Reshaping a minibinder against a DUF4304 domain-containing protein

The starting design was an 86-residue helical minibinder, set against the loops and strands of a DUF4304 domain-containing protein from Actinomadura. All structures and effects on binding described here were computed, and none was measured.

Target sequence: MLKDQIAPALREMGFRGSGQTYSLDVPDHWAMIGFQRSYWAAPDVISFTINVLAFSKADWDQRREQRSHLPEQPNPNRYYAPNVLWQHRIGHLLPPKPRDVWWQLKDGEPTEVVAREVIAGVRDHVLPAIRQQTTP

Starting binder: MSEKEKELEEILKKMLKSAKRVIRDSDPETLKEIRKILKEGSSEQKKKLLKGLFRDMPDKKVEFVLKNAGKDFYDFLKVLFGLDDN

Predicted structure:
């Protein structure tokens, strides 16, 4: 349900994908976001955040040469140790200062405010951060 | 038991579940690198590792554990990931 509100906006921004992971077509780079649910939330609450990655395909392929089990396409919700690649939780990208951001969805409550905050966070902060990270 | 000790115990129970999930779902090379960082990593490398391992909970929960358990917490992780010489 929430994804029906967010997915169209992500597609308007140029993201492709569905479910938990979306990719942006950036030359020579993997640029992706992923939705990460928390198991910390109460039983009647879904809590989630957004993970962001942006790094060159050449750097990823070099890592794959050293670790043959790695997939061709990275997963923004996976930890890739050691983490020398650009990966962030969305809260680290939001003004006025980096913070840990998790959205809460309570059963039976409207989702429109959460959807708007997510869309704005991605549009206004994730996209610029990806572009900054992927600009030569 | 104090409220701080009760909160610490609750978080550690959840961390155990999360760490077991990481062990189950991670490839062998990722587990090898985790062990290497726990054994000989810098404080910064270890902090990044913890935030990655426990990415299914807010950072403030991880930081609370580091503040209140410190060395005992790292000893716990070493045992869990198979680094203890027991």
């Amino acid at each position: 349900m929430l994804k029906d509100q967010i997915a169209p906006a992500l597609r308007e921004m140029g993201f492709r994908g569905s479910g938990q992971t979306y990719s942006l077509d950036v030359p020579d780079h993997w640029a992706m976001i992923g939705f990460q649910r928390s198991y910390w939330a109460a039983p009647d609450v879904i809590s989630f955040t957004i993970n962001v990655l942006a790094f060159s395909k050449a750097d990823w392929d070099q890592r794959r040469e050293q670790r043959s089990h790695l997939p061709e396409q990275p997963n923004p919700n996976r930890y890739y140790a050691p983490n020398v690649l650009w990966q962030h939780r969305i809260g680290h990208l939001l003004p006025p200062k980096p913070r840990d951001v998790w959205w809460q969805l309570k059963d039976g409550e409207p989702t429109e405010v959460v959807a708007r905050e997510v869309i704005a966070g991605v549009r206004d902060h994730v996209l610029p951060a990806i572009r900054q990270q992927t600009t030569p | 038991m104090s409220e701080k000790e009760k909160e610490l115990e609750e978080i550690l129970k959840k961390m155990l579940k999360s760490a077991k999930r990481v062990i189950r779902d991670s490839d062998p090379e990722t587990l090898k690198e985790i062990r290497k960082i726990l054994k000989e990593g810098s404080s910064e490398q270890k902090k990044k590792l913890l935030k990655g391992l426990f990415r299914d909970m807010p950072d403030k929960k991880v930081e609370f554990v580091l503040k209140n358990a410190g060395k005992d917490f790292y000893d716990f992780l070493k045992v869990l990931f198979g680094l203890d010489d027991n």

The binder's Ile11, Lys14, Met57, Pro58 and Lys61 gathered around the target's Trp40. Binder Arg55 hydrogen-bonded to target Asn51 and Arg89, and binder Asp59 paired with Arg89. Elsewhere, binder Asp27 and Thr30 held target Arg67, and binder Leu49 rested on target Tyr79. Each round was compared with the best design so far, called the reference.

With T30Y and P58K installed in round 1, the binder was predicted to be far inferior. Binder Thr30 had hydrogen-bonded to target Arg67, and binder Pro58 had nestled against target Trp40 and Trp102. The variant could not be placed reliably, so its contacts were unknown and neither swap could be blamed alone.

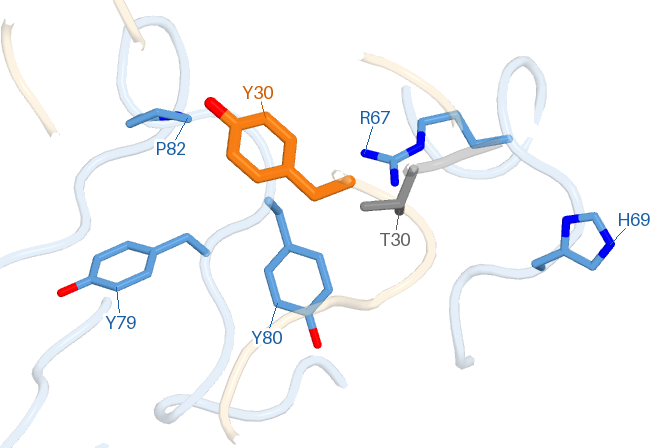
T30Y beside target Arg67, His69, Tyr79, Tyr80 and Pro82, with the old side chain gray, the new one orange and target residues blue. Each close-up shows one of several predicted models, with close polar atoms joined by dashes; only those that persist from model to model count as bonds in the text.

In round 2, D59S was expected to leave binding about unchanged. Serine gave up the salt bridge to target Arg89 but kept the backbone hydrogen bond to target Asp100. It also removed a negative charge beside Asp100, which may have offset the loss.

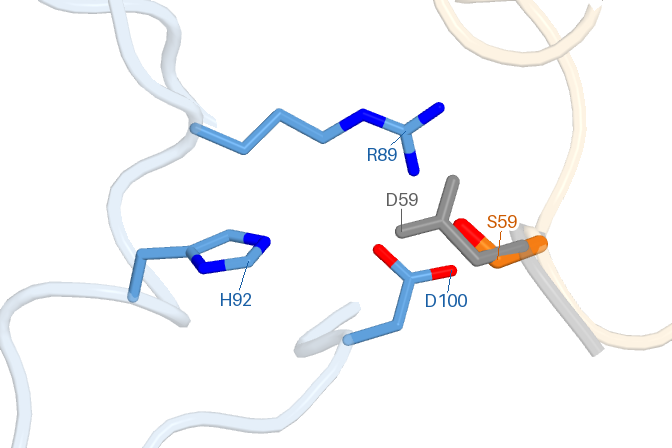
D59S with target Arg89, His92 and Asp100.

In round 3, the I37M variant bound about as favorably as the reference in the model. Neither side chain at this position in the binder's second helix made lasting contact with the target.

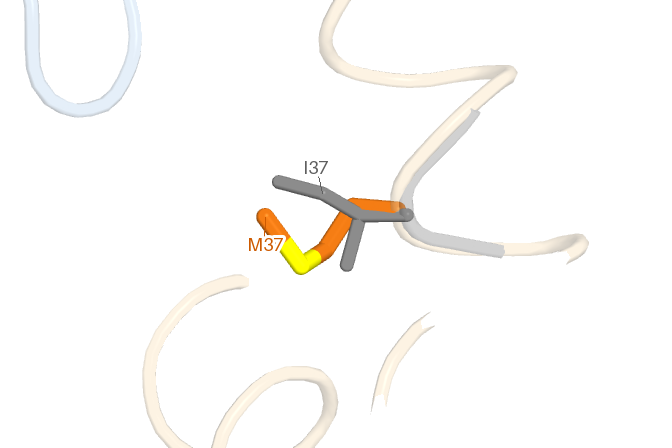
I37M, with the old binder laid onto the new pose and no target residue near enough to draw.

Round 4 introduced M57W, with no net effect on predicted binding. Like methionine, tryptophan leaned on target Trp40, and its backbone now hydrogen-bonded to target Arg89. The larger ring was accommodated, but neither it nor new contacts around binder residues 25 to 28 brought a clear benefit.

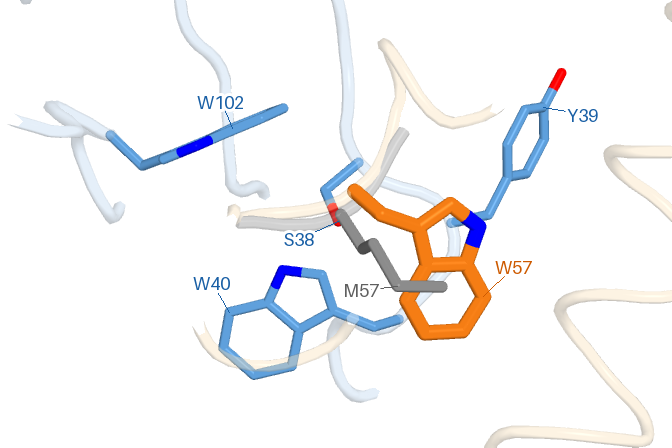
M57W with target Ser38, Tyr39, Trp40 and Trp102.

Per the model, E29D in round 5 probably did little to affinity. Binder Glu29 had only grazed target Gln66 and Arg67, so the shorter aspartate lost little by falling out of reach.

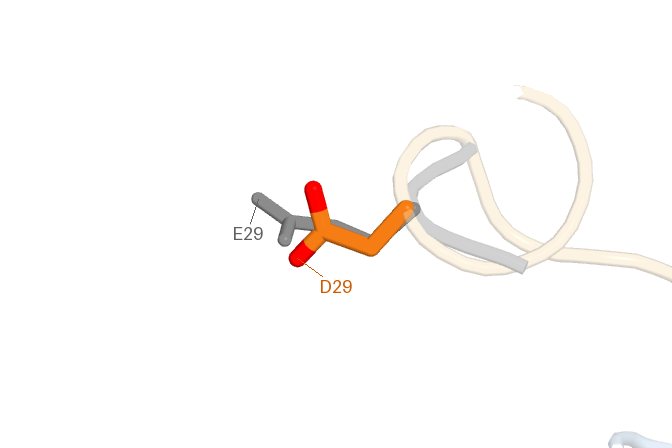
E29D, with the old binder laid onto the new pose and no target residue within drawing range.

With E10K and E29R in round 6, the binder was predicted to be roughly equivalent. Binder Glu10 had brushed target Trp40, whereas lysine lay against both Tyr39 and Trp40. Arginine at 29 merely skimmed target Val84. Both charge reversals seemed tolerable, at least together.

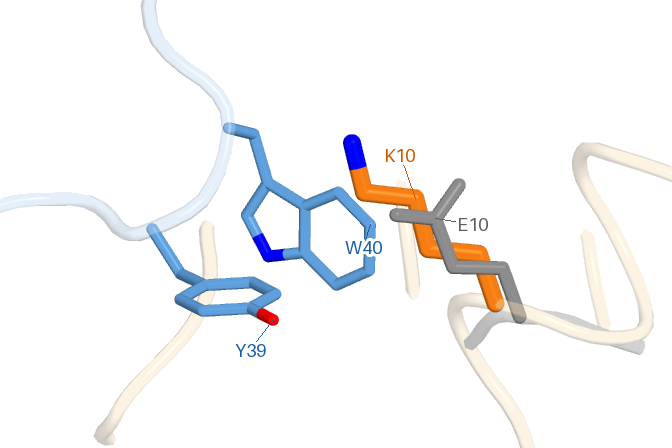
E10K with target Tyr39 and Trp40, the old binder laid onto the new pose.

In round 7, E29Q was expected to leave binding much as it was. Neutral glutamine lost the faint contacts of glutamate, further suggesting that the charge here mattered little.

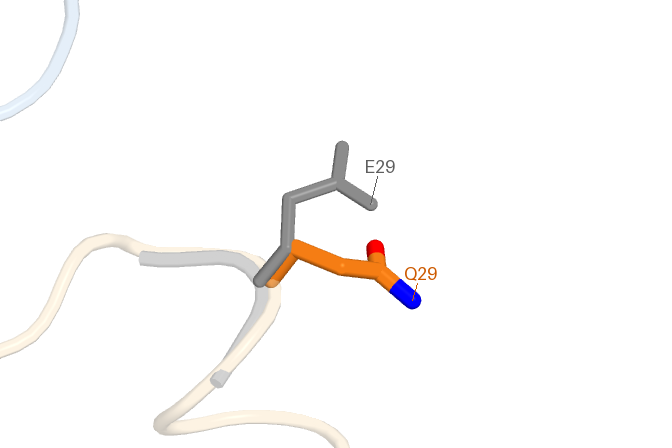
E29Q, with the old binder laid onto the new pose and no target residue close enough to show.

In round 8, the P58V variant bound less favorably than the reference in the model. Proline had touched target Trp40 and Trp102, but with valine no trustworthy arrangement emerged. Since valine is also small and nonpolar, proline's ring shape or its restraint of the binder loop was probably what counted. This could also have contributed to round 1.

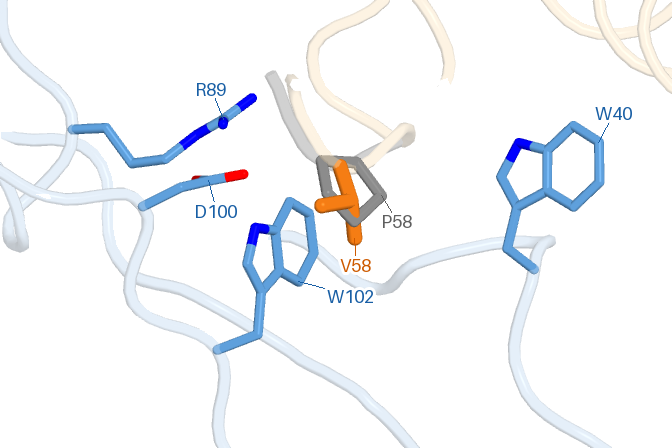
P58V with target Trp40, Arg89, Asp100 and Trp102.

Round 9 combined E33K and L49Y, and predicted binding was impaired. Binder Glu33 had lightly touched target Arg67 and Ala81, while Leu49 had rested on target Tyr79. Lysine might have repelled Arg67, or tyrosine might have crowded Tyr79, but the variant's placement was too uncertain to tell.

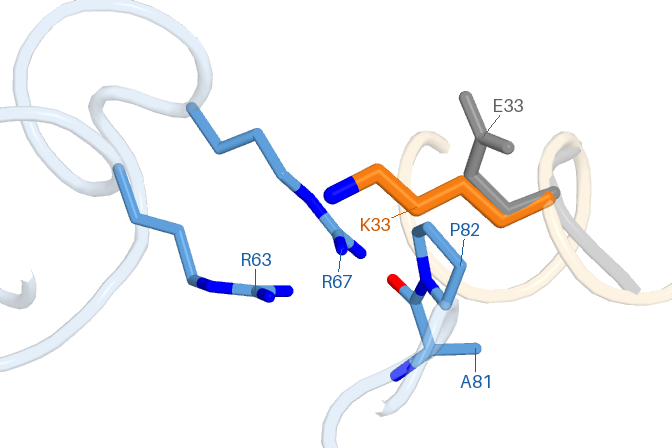
E33K with target Arg63, Arg67, Ala81 and Pro82, the variant laid onto the earlier design's pose.

Per the model, I37L in round 10 probably did not alter affinity. Leucine, like isoleucine and methionine, found no persistent partner on the target. The starting design was still the reference.

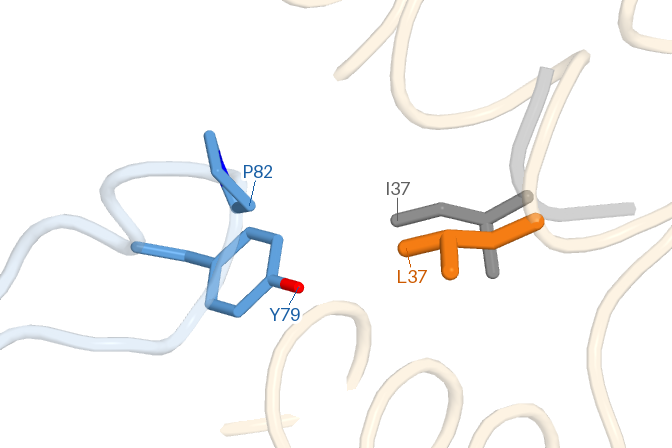
I37L with target Tyr79 and Pro82.

With D59E installed in round 11, the binder was predicted to be superior. Glutamate lost the salt bridge to target Arg89 but lay against target His92 and hydrogen-bonded to it. The backbone bond to target Asp100 remained, as did the nearness of like charges. The gain plausibly came from reaching His92, which neither aspartate nor serine had done. This variant became the reference.

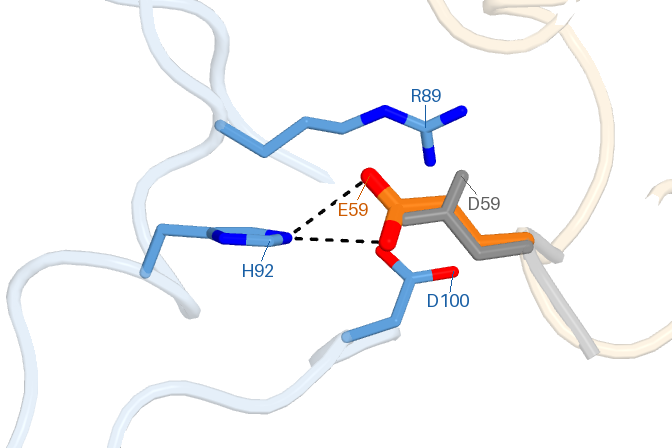
D59E with target Arg89, His92 and Asp100.

In round 12, L53S and D85N together were expected to strengthen binding. Binder Leu53 had scarcely met target Tyr79, yet the smaller serine sat against it. Binder Thr30 also reached Tyr79, while binder Met15 settled on target Trp40 and Ser18 hydrogen-bonded to it. Position 85 made no lasting contact before or after. Removing bulk at 53 may have let the binder seat more closely, though this round could not separate the swaps. Both were carried forward.

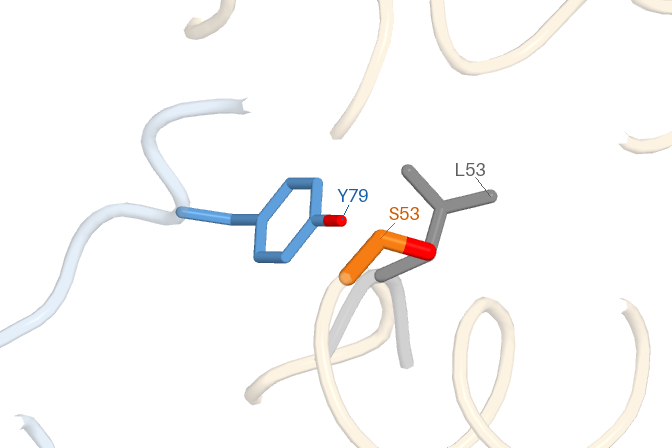
L53S with target Tyr79.

In round 13, the K14Y variant bound far less favorably than the reference in the model. Lysine had lain along target Trp40, and tyrosine touched both Tyr39 and Trp40. Despite some new contacts elsewhere, binder Met15 and Ser18 lost Trp40, and binder Arg21 lost Tyr39. The rigid ring apparently displaced the rest of the first helix.

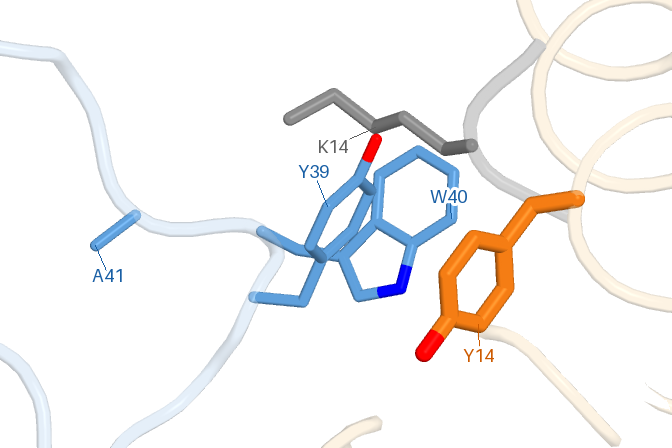
K14Y with target Tyr39, Trp40 and Ala41.

Round 14 introduced E33H, and predicted binding was enhanced. In the reference, binder Glu33 lay against target Ala81, whereas histidine covered both Ala81 and Pro82. Binder Thr30 regained its hydrogen bond to target Arg67, although binder Arg55 lost a bond to the backbone of target Pro76 and came near the like-charged Arg89. A flat, largely neutral ring probably suited this small nonpolar patch better than a carboxylate. The variant became the reference.

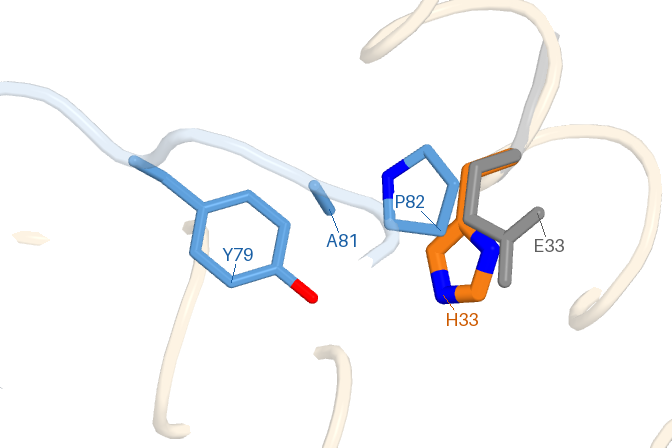
E33H with target Tyr79, Ala81 and Pro82.

Per the model, S53L in round 15 probably lowered affinity sharply. The restored leucine still touched target Tyr79, but binder Met15 and Ser18 let go of target Trp40. Because Asn85 stayed in place, this reversal isolated position 53 and supported serine as the main source of the gain in round 12.

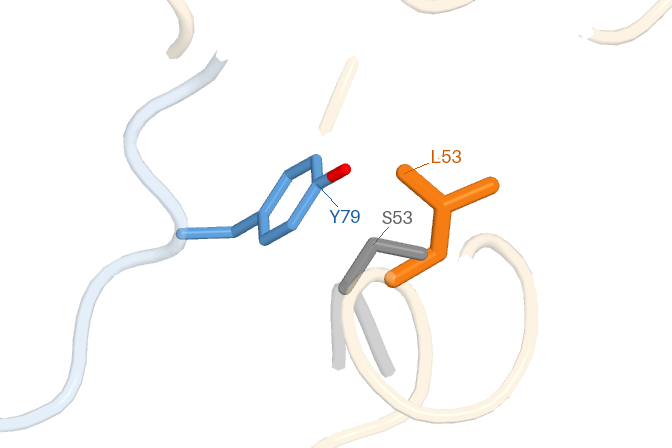
S53L with target Tyr79.

With E10K and K14Y in round 16, the binder was predicted to be far inferior. Position 10, previously out of contact, reached target Trp40. Tyrosine at 14 touched Tyr39 and Trp40 but lacked the hydrogen bond that Lys14 now made to the Trp40 backbone. The contacts of binder Met15, Ser18 and Arg21 disappeared again, and new ones from binder Asp27 and Arg55 evidently did not compensate.

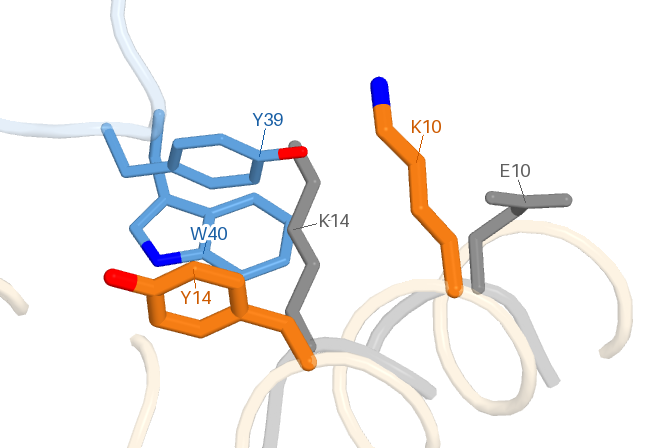
K14Y and E10K with target Tyr39 and Trp40, the old binder laid onto the new pose.

In round 17, K14Y alone was expected to weaken binding, now against the reference containing His33. Tyrosine again lay against target Tyr39 and Trp40, at the cost of lysine's hydrogen bond and the hold of binder Met15 and Ser18 on Trp40. It was therefore unfavorable even without E10K.

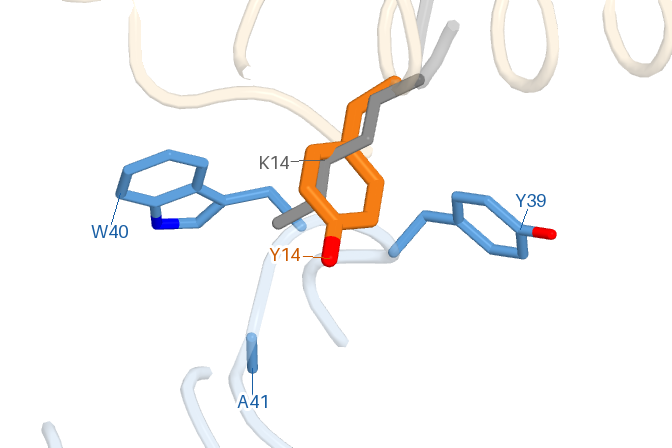
K14Y with target Tyr39, Trp40 and Ala41.

In round 18, the P28I variant bound far less favorably than the reference in the model. Binder Pro28 had rested on target His69, which isoleucine failed to engage. Binder Ser18, Thr30 and Ile34 also lost their contacts with target Trp40, Arg67 and Tyr79, respectively. Proline often favors the start of a helix, and such scattered losses suggested that it had helped position the second one.

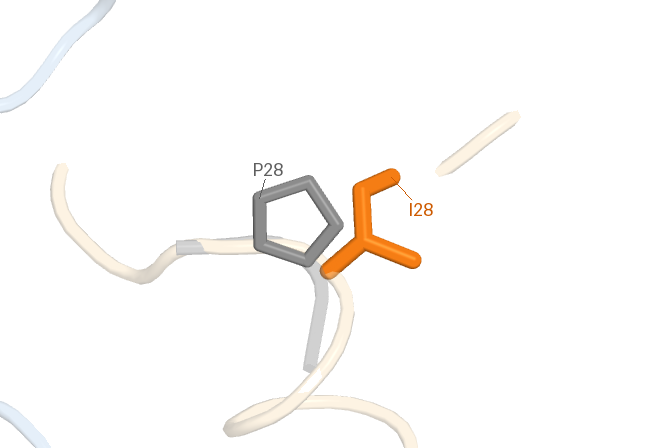
P28I, with the old binder laid onto the new pose and no target residue near enough to draw.

The best design overall came from round 14 and carried E33H, L53S, D59E and D85N. Its modelled interface was confident, and it was predicted to bind far better than the starting design.

Final binder: MSEKEKELEEILKKMLKSAKRVIRDSDPETLKHIRKILKEGSSEQKKKLLKGSFRDMPEKKVEFVLKNAGKDFYDFLKVLFGLDNN

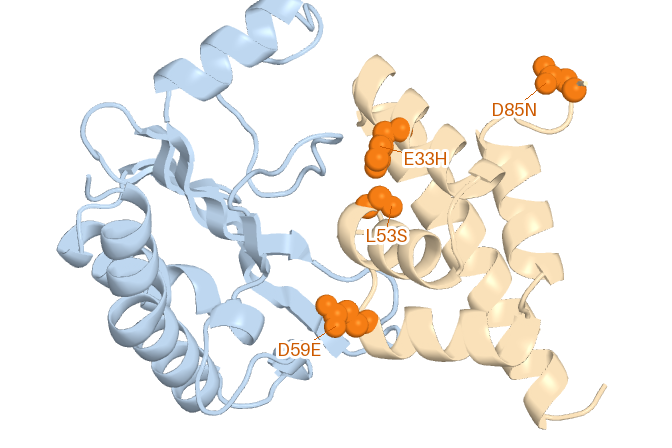
The final complex, with the target pale blue, the binder pale orange and the side chains that differ from the start as orange spheres.

The predictions favored a binder that surrounded target Trp40, using nonpolar Ile11, Met15, Met57 and Pro58, the long chains of Lys14 and Lys61, and a hydrogen bond from Ser18. Target Tyr79 was best met by a small serine at binder position 53, alongside Thr30, Ile34 and Leu49. Target Ala81 and Pro82 suited a histidine ring at 33, and target His92 suited the reach of glutamate at 59. Binder Asp27 and Thr30 supplied polar partners for target Arg67, while the backbone of the loop around binder Arg55 held target Arg89.

Binder positions 29 and 37 tolerated the swaps tried, and tryptophan at 57 offered no advantage. The predictions argued against tyrosine at 14, leucine at 53, replacing the proline at 28 or 58, and the E33K and L49Y pair. Above all, they disfavored added bulk that came at the expense of the contacts around target Trp40.